# Mutating a minibinder against nitrogen regulatory protein P-II

The starting design is a 93-residue minibinder directed at nitrogen regulatory protein P-II.

Target sequence: MGNQMKIVMAIIKPFKLDEVREALTGVGIQGLTVTEVKGYGRQKGHTEIYRGTEYAVSFLPKLKIEIAVPSDVVDKAVEAIASAAKTGQIGDGKIFVYSIEQAVRIRTGETNTEAL

Starting binder sequence: SEEYEVEIDLDRLLLDLIEHLDPNDSPATKRRNHRLIFEYARRIRRLVEEFEKRDLSRATARELVEQVIAILFRLSKKVPFDRVDIVLRLRGQ

Predicted structure:
């Protein structure tokens, strides 16, 4: 493996955020980024026949969570997120793991694992 | 003139949100979730009423939709729903 750092990215149901944060804190991970993301679906039913426009937007709220961790922490992070975010229902989300080629802490200039 | 009526089907929105609730939730959880859903629906209604006082354009209707989505996103952090459809109709006078 040679790469020492990973991004763990999770798409989760929004109401699971606090439970996921608590689980990550429990395994020693405190820094995370949260992004509000939306799924799109379009309902059929758009018509111009009546000189009005029906516009329908399907709103599927999700949160994207990203953490940067040393590679030897990844399995603990994935298990913590998966266990905390699971409801057993459709839409529980997914977790992806990406390699990090370089990290830099903006405040100090620390690099790579020292920047985590 | 150039005024539009903007209609959001709040009854459909409420039904969709309630239908996603777990029927096995405790009575206290059900009361909490229903209270939150109705509170946020009232916020959306007030928002629509505020926009109806303005001359509506396509840009104003887009602004309304964005604010409704923001309200629903805040609700989604408190109440477990996966999906809701927002139906808007723009009608001339």
């Amino acid at each position: 493996m040679g790469n020492q750092m990973k991004i763990v990215m999770a798409i989760i149901k929004p109401f699971k955020l606090d439970e996921v944060r608590e689980a990550l804190t429990g395994v020693g991970i405190q820094g995370l980024t949260v992004t509000e993301v939306k799924g799109y679906g379009r309902q059929k039913g758009h018509t111009e026949i009546y000189r009005g426009t029906e516009y329908a937007v399907s709103f599927l709220p999700k949160l994207k969570i990203e953490i940067a961790v040393p590679s030897d922490v990844v399995d603990k992070a994935v298990e913590a997120i998966a266990s905390a975010a699971k409801t057993g229902q459709i839409g529980d989300g997914k977790i992806f793991v990406y390699s990090i080629e370089q990290a830099v802490r903006i405040r100090t200039g620390e690099t790579n694992t020292e920047a985590l | 003139s150039e005024e539009y009526e903007v209609e959001i089907d709040l009854d459909r929105l409420l039904l969709d949100l309630i239908e996603h609730l777990d029927p096995n939730d405790s009575p206290a959880t059900k009361r909490r979730n229903h209270r939150l859903i109705f509170e946020y629906a009232r916020r959306i209604r007030r928002l629509v009423e505020e926009f109806e006082k303005r001359d509506l354009s396509r840009a104003t209707a887009r602004e309304l939709v964005e604010q409704v989505i923001a309200i629903l996103f805040r609700l989604s952090k408190k109440v477990p729903f996966d999906r809701v459809d927002i139906v808007l109709r723009l009608r001339g006078q």

The binder's second strand pairs with the target's strand through backbone hydrogen bonds to Thr53, Tyr55, Val57 and Phe59. Its third helix covers the target's Pro14, Glu36, Phe59 and Pro61, and the following loop reaches the target's Lys13 and Phe15.

All structures and binding effects described here are computed, not measured. Each mutant is built on the baseline, the best design so far, and compared with it.

## 1. Positions 49 and 77

Q: Binder Glu49, in helix 2, has no lasting contact with the target, while Lys77, in helix 3, forms a salt bridge with target Glu36. What do p.Glu49Arg and p.Lys77Tyr do?

A: Predicted affinity increases, and both mutations enter the baseline. Tyr77 hydrogen-bonds to target Glu36 and lies against it, Pro14 and Leu63. Arg49 makes no lasting contact, so the likelier contributor is the tyrosine, which adds nonpolar surface while keeping a polar link.

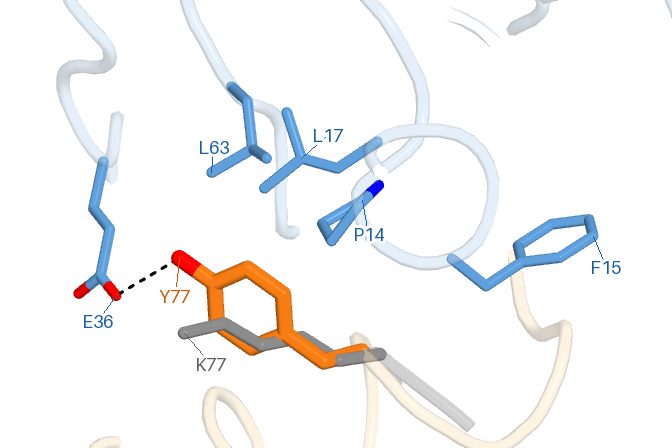
The p.Lys77Tyr site near target Pro14, Glu36 and Leu63, with the old side chain gray, the new one orange and target residues blue. Only one of the repeated predictions is pictured each time, with dashes for its possible hydrogen bonds; the text counts only contacts that most of the models share.

## 2. Positions 73 and 90

Q: Binder Phe73, in helix 3, contacts target Glu36, Val37, Phe59, Pro61 and Leu63. Leu90, in strand 2, grazes target Gly52 and Thr53. How do p.Phe73Met and p.Leu90Lys fare?

A: The pair increases predicted affinity and is carried forward. Met73 gives up target Val37 and Leu63 but reaches Pro14, and Lys90 just brushes Thr53. Flexible methionine may fit better, or lysine may suit an exposed position.

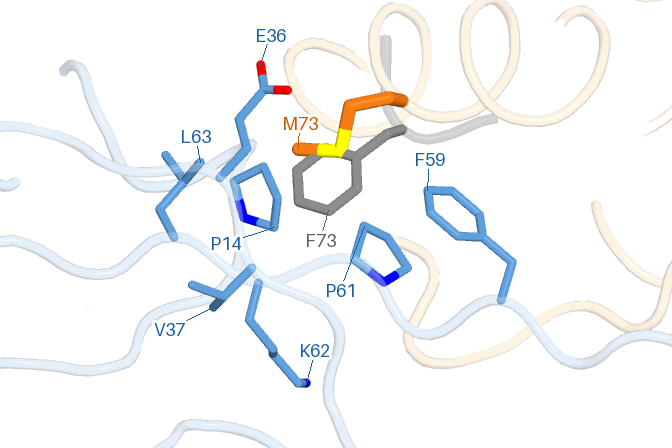
The p.Phe73Met site with target Pro14, Glu36, Phe59 and Pro61.

## 3. Positions 72 and 88

Q: Binder Leu72, in helix 3, rests on target Phe59, and strand residue Leu88 meets target Tyr55 through both backbone and side chain. What follows from p.Leu72Tyr and p.Leu88Arg?

A: Predicted affinity decreases sharply, and the baseline stands. No reliable binding pose emerges, so any explanation is tentative: added bulk or charge may disrupt these nonpolar contacts.

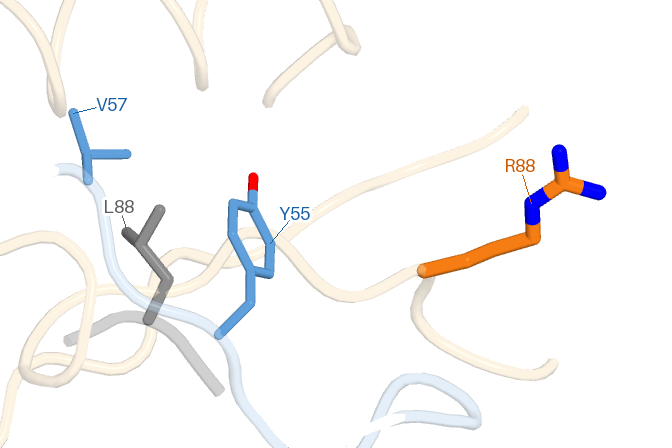
The p.Leu88Arg mutant overlaid on the baseline pose, beside target Tyr55 and Val57.

## 4. Positions 73 and 82

Q: Binder Met73 touches target Pro14, Glu36, Phe59 and Pro61, and loop residue Asp82 now pairs with target Lys62. What about p.Met73Leu with p.Asp82Glu?

A: Predicted affinity decreases, so neither is kept. Glu82 preserves the salt bridge, while Leu73 loses both target prolines. Either leucine's shorter reach or glutamate's extra flexibility could be responsible.

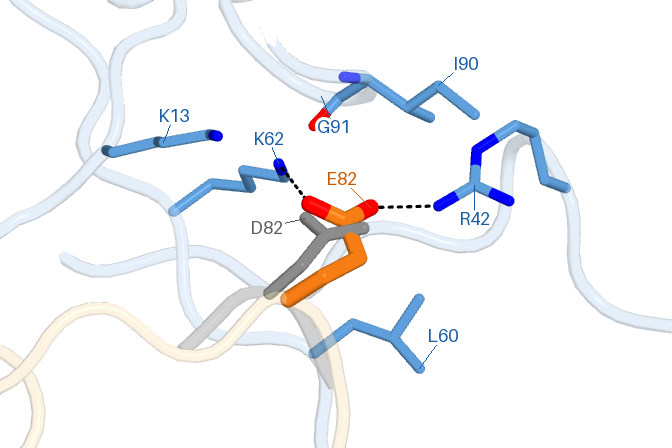
The p.Asp82Glu site with target Lys13, Leu60 and Lys62.

## 5. Positions 84 and 86

Q: In the binder's strand, Val84 hydrogen-bonds to the backbone of target Phe59 and contacts its side chain, while Ile86 pairs with target Val57. What happens with p.Val84Tyr and p.Ile86Leu?

A: A large decrease in predicted affinity rules this mutant out. The backbone bonds survive, Tyr84 reaches target Pro61, and Leu86 reaches Phe59. However, binder Leu72 and Met73 lose Phe59, suggesting that the new side chains crowd the helix away.

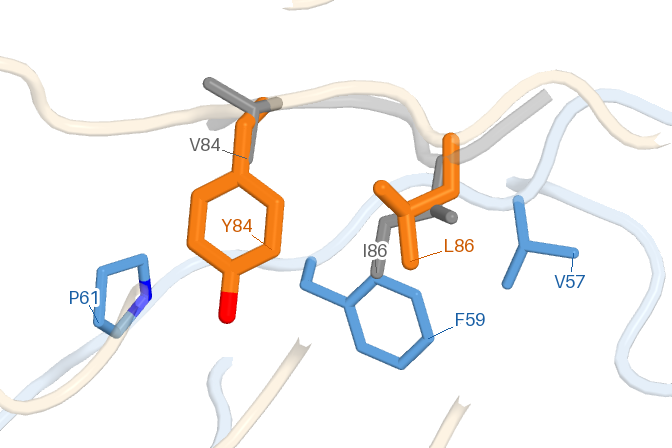
The p.Val84Tyr and p.Ile86Leu sites with target Val57, Phe59 and Pro61.

## 6. Positions 69 and 80

Q: Binder Ile69, in helix 3, lies against target Phe59, and loop residue Pro80 against target Phe15. What is the effect of p.Ile69Glu and p.Pro80Asp?

A: Predicted affinity increases, making this the new baseline. Glu69 forms a salt bridge with target Lys38, and Asp80 with target Lys13. Both keep their aromatic neighbors, although binder Met73 loses Pro14 and Phe81 loses Phe59. Complementary charge plausibly helps, but the two contributions cannot be separated.

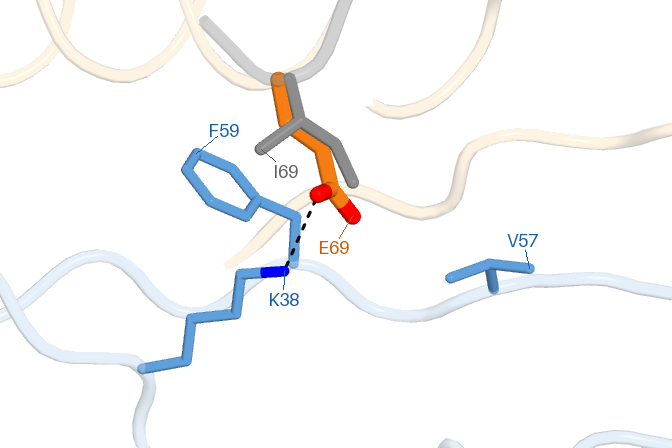
The p.Ile69Glu site with target Lys38, Val57 and Phe59.

## 7. Positions 81 and 88

Q: Binder Phe81, in the loop, touches target Pro61, and Leu88 still sits against target Tyr55. Where do p.Phe81Tyr and p.Leu88Asp lead?

A: They decrease predicted affinity greatly and are dropped. Tyr81 keeps its contact, but Asp88 loses the backbone bond and hardly reaches Tyr55. The binder shifts, and its Arg12 and Val87 lose target Glu54. Aspartate, charged and poorly suited to strands, is the likelier cause.

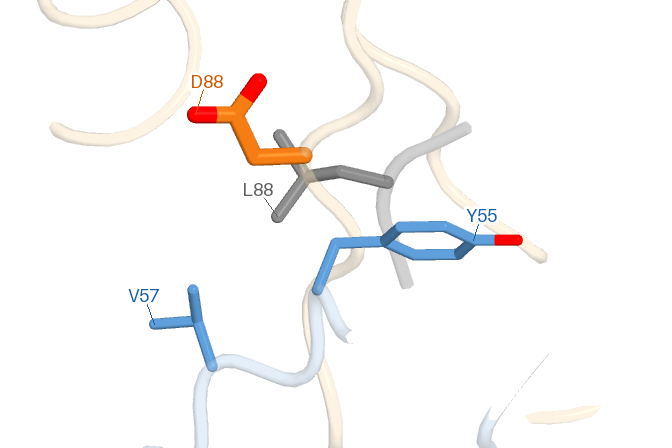
The p.Leu88Asp site with target Tyr55 and Val57.

## 8. Positions 58 and 83

Q: Of two binder loop residues, Arg58 makes no persistent target contact and Arg83 leans on target Leu60. What comes of p.Arg58Glu and p.Arg83Tyr?

A: Predicted affinity is essentially unchanged, as is the baseline. Glu58 finds no steady partner. Tyr83 keeps Leu60 and adds target Arg42, with no evident benefit.

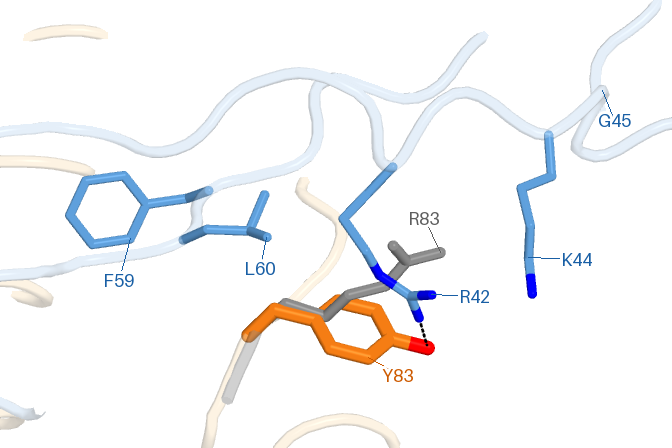
The p.Arg83Tyr site with target Arg42 and Leu60.

## 9. Positions 57 and 58

Q: Neither Ser57 nor Arg58 in the binder's loop holds a contact with the target. What if p.Ser57Asp accompanies p.Arg58Glu?

A: Predicted affinity stays about level, and neither is adopted. Binder Tyr4 gains a contact with target Tyr50, but the new acids remain unpaired, which probably explains why their charge matters little.

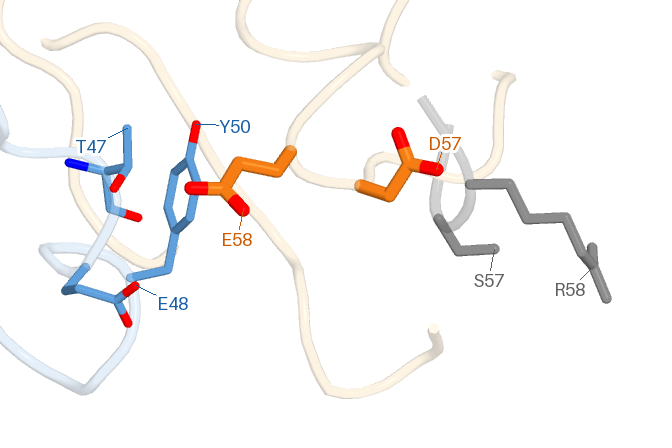
The p.Ser57Asp and p.Arg58Glu sites near target Thr47, Glu48 and Tyr50, with the old binder overlaid on the new pose.

## 10. Positions 69 and 76

Q: Binder Glu69 contacts target Lys38 and Phe59. Further along helix 3, Ser76 nestles against target Pro14 and Pro61 and makes a backbone hydrogen bond with Phe15. How do p.Glu69Arg and p.Ser76Asn perform?

A: Predicted affinity decreases steeply, so the baseline holds. Arg69 puts positive charge beside target Lys38, a likely source of repulsion. Asn76 retains serine's contacts, but its bulk may also matter, since binder Tyr77 no longer lies against target Glu36 and Phe81 loses Pro61.

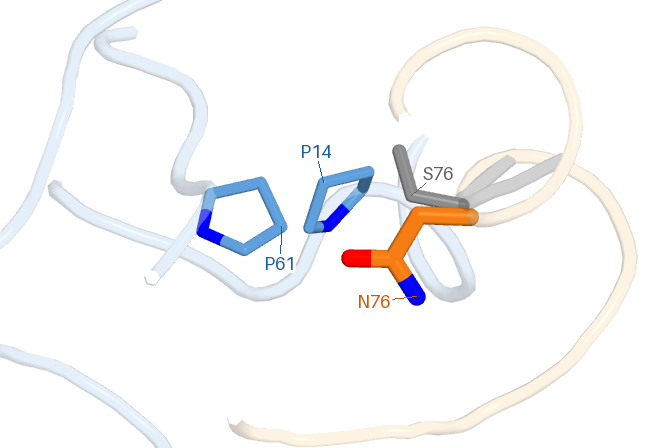
The p.Ser76Asn site with target Pro14 and Pro61.

## 11. Positions 79 and 83

Q: In the binder's loop, Val79 only skims target Phe15, while Arg83 touches target Leu60. What do p.Val79Leu and p.Arg83Met bring?

A: They bring a large decrease in predicted affinity and are discarded. The pose is too uncertain for contacts to explain why. Because position 83 has tolerated tyrosine, Leu79 is a suspect, perhaps by distorting the loop.

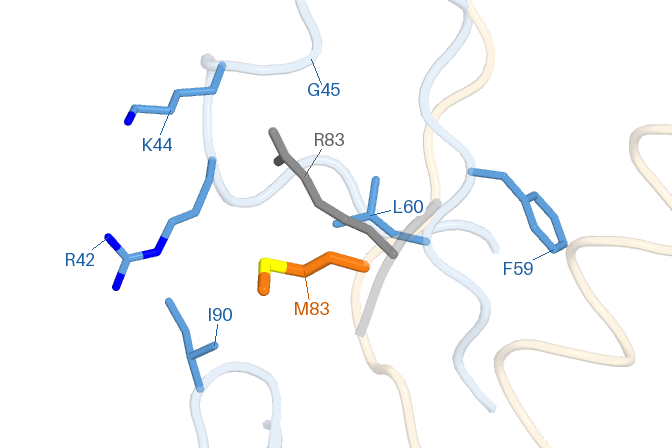
The p.Arg83Met mutant overlaid on the baseline pose, near target Arg42 and Leu60.

## 12. Positions 65 and 83

Q: Binder Val65, in helix 3, has no stable target contact in this baseline, and Arg83 adjoins target Leu60. What results from p.Val65Ile with p.Arg83Tyr?

A: There is little change in predicted affinity, and the baseline remains. The larger Ile65 reaches target Val57, and Tyr83 keeps Leu60. The added contact is apparently too minor to matter.

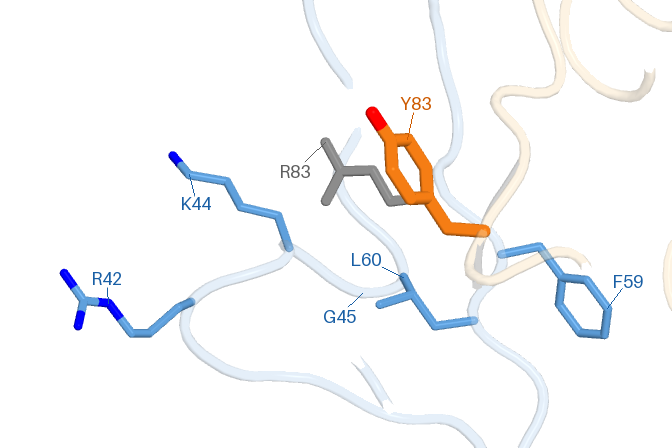
The p.Arg83Tyr site with target Arg42, Phe59 and Leu60.

## 13. Positions 80 and 83

Q: Binder Asp80 pairs with target Lys13 and touches Phe15, while Arg83 meets target Leu60. How does the loop respond to p.Asp80Glu and p.Arg83Asn?

A: Predicted affinity holds roughly steady, so the mutant is set aside. Glu80 and Asn83 retain those partners, and binder Arg74 gains a salt bridge with target Glu36. Either acid seems able to serve Lys13.

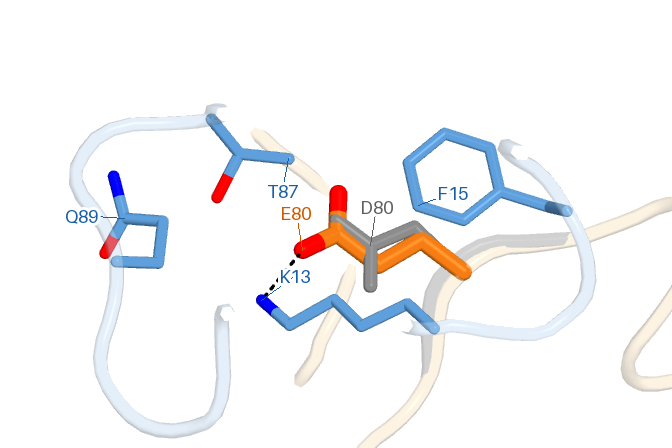
The p.Asp80Glu site with target Lys13 and Phe15.

## 14. Positions 83 and 84

Q: Binder Arg83 lies on target Leu60, and Val84 engages both backbone and side chain of target Phe59. What do p.Arg83Phe and p.Val84Leu change?

A: Predicted affinity decreases, and both are left behind. Phe83 only grazes target Arg42, Phe59 and Leu60. Leu84 keeps the backbone bond but loses the side-chain contact. Together with the Tyr84 mutant, this suggests that compact, strand-favoring valine fits best.

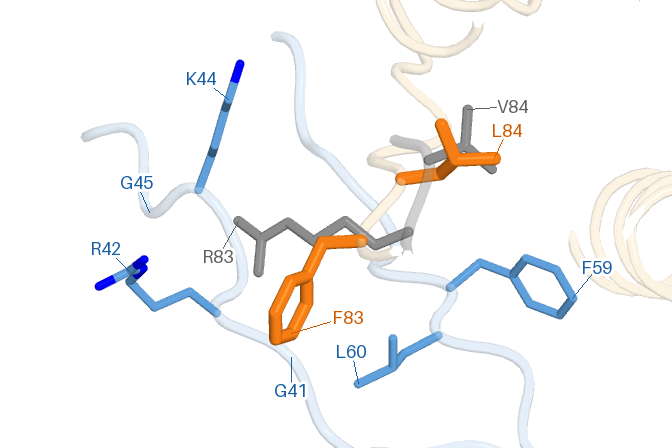
The p.Arg83Phe and p.Val84Leu sites with target Arg42, Phe59 and Leu60.

## 15. Positions 73 and 90

Q: Binder Met73 now contacts target Glu36, Phe59 and Pro61, and Lys90 makes a backbone hydrogen bond with target Thr53. What is the outcome of p.Met73Leu and p.Lys90Gln?

A: Predicted affinity barely moves, leaving the baseline in place. Leu73 loses Pro61, and Gln90 merely brushes target Gly52 and Thr53. Leucine is thus tolerated here, so the decrease in mutant 4 may reflect Glu82 or that earlier baseline.

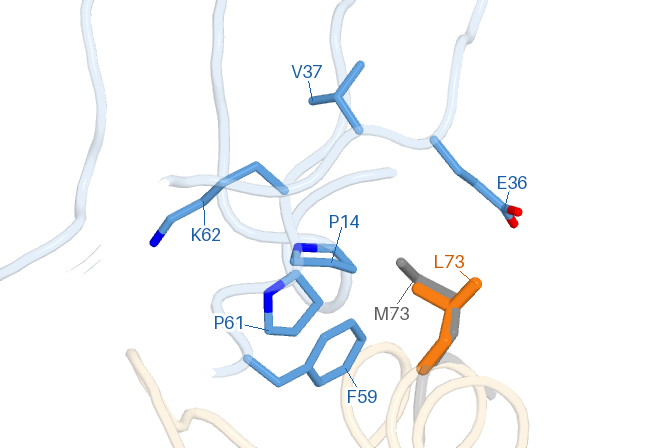
The p.Met73Leu site with target Glu36, Phe59 and Pro61.

## 16. Positions 57 and 69

Q: Binder Ser57 has no regular target partner, while Glu69 pairs with target Lys38 and touches Phe59. What happens with p.Ser57Asp and p.Glu69Met?

A: Predicted affinity is much the same, and neither is retained. Asp57 remains unpaired. Met69 lies against both Lys38 and Phe59, so nonpolar contact seems able to replace the salt bridge.

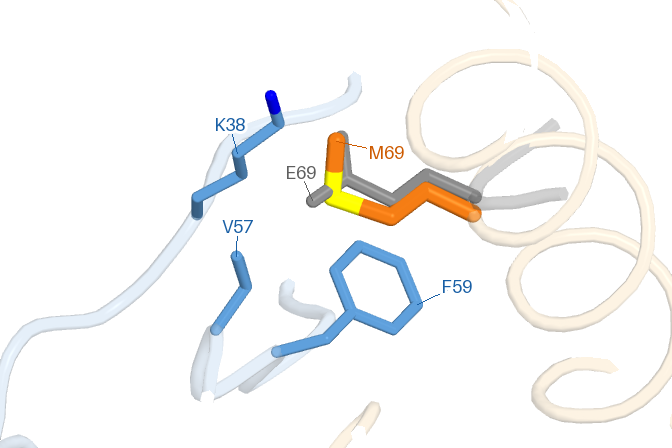
The p.Glu69Met site with target Lys38, Val57 and Phe59.

## What the predictions favor

The best design is mutant 6, carrying p.Glu49Arg, p.Ile69Glu, p.Phe73Met, p.Lys77Tyr, p.Pro80Asp and p.Leu90Lys. Its predicted affinity is far above that of the start, and its interface is modelled with confidence.

Final binder sequence: SEEYEVEIDLDRLLLDLIEHLDPNDSPATKRRNHRLIFEYARRIRRLVREFEKRDLSRATARELVEQVEAILMRLSYKVDFDRVDIVLRKRGQ

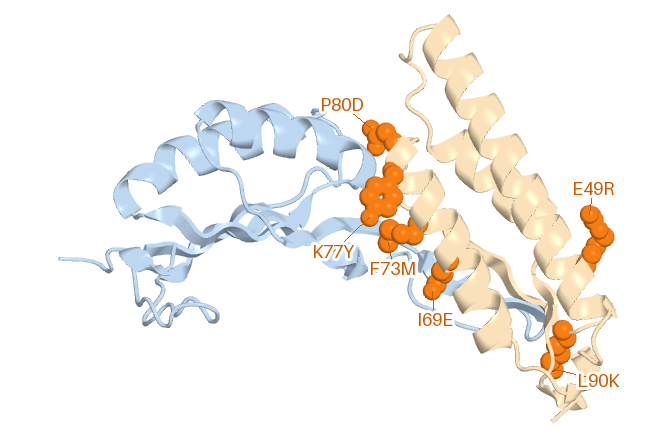
The final complex, with the target pale blue, the binder pale orange and side chains that differ from the start as orange spheres.

The predictions favor a binder strand paired along target residues 53 to 59, with Val84, Ile86 and Leu88 retained. Around target Phe59 and Pro61, they favor moderate nonpolar side chains such as binder Leu72 and Met73, alongside a small Ser76. Binder Tyr77 suits the mixed surface of target Pro14, Glu36 and Leu63.

Acids at binder positions 69, 80 and 82 complement target Lys38, Lys13 and Lys62, though methionine also serves at 69. Binder positions 57 and 58 tolerate acids, and 83 accepts tyrosine or asparagine.

The changes to avoid, each seen only alongside another mutation, are charge at binder position 88, positive charge at 69, and larger side chains at 72, 76, 79 and 84.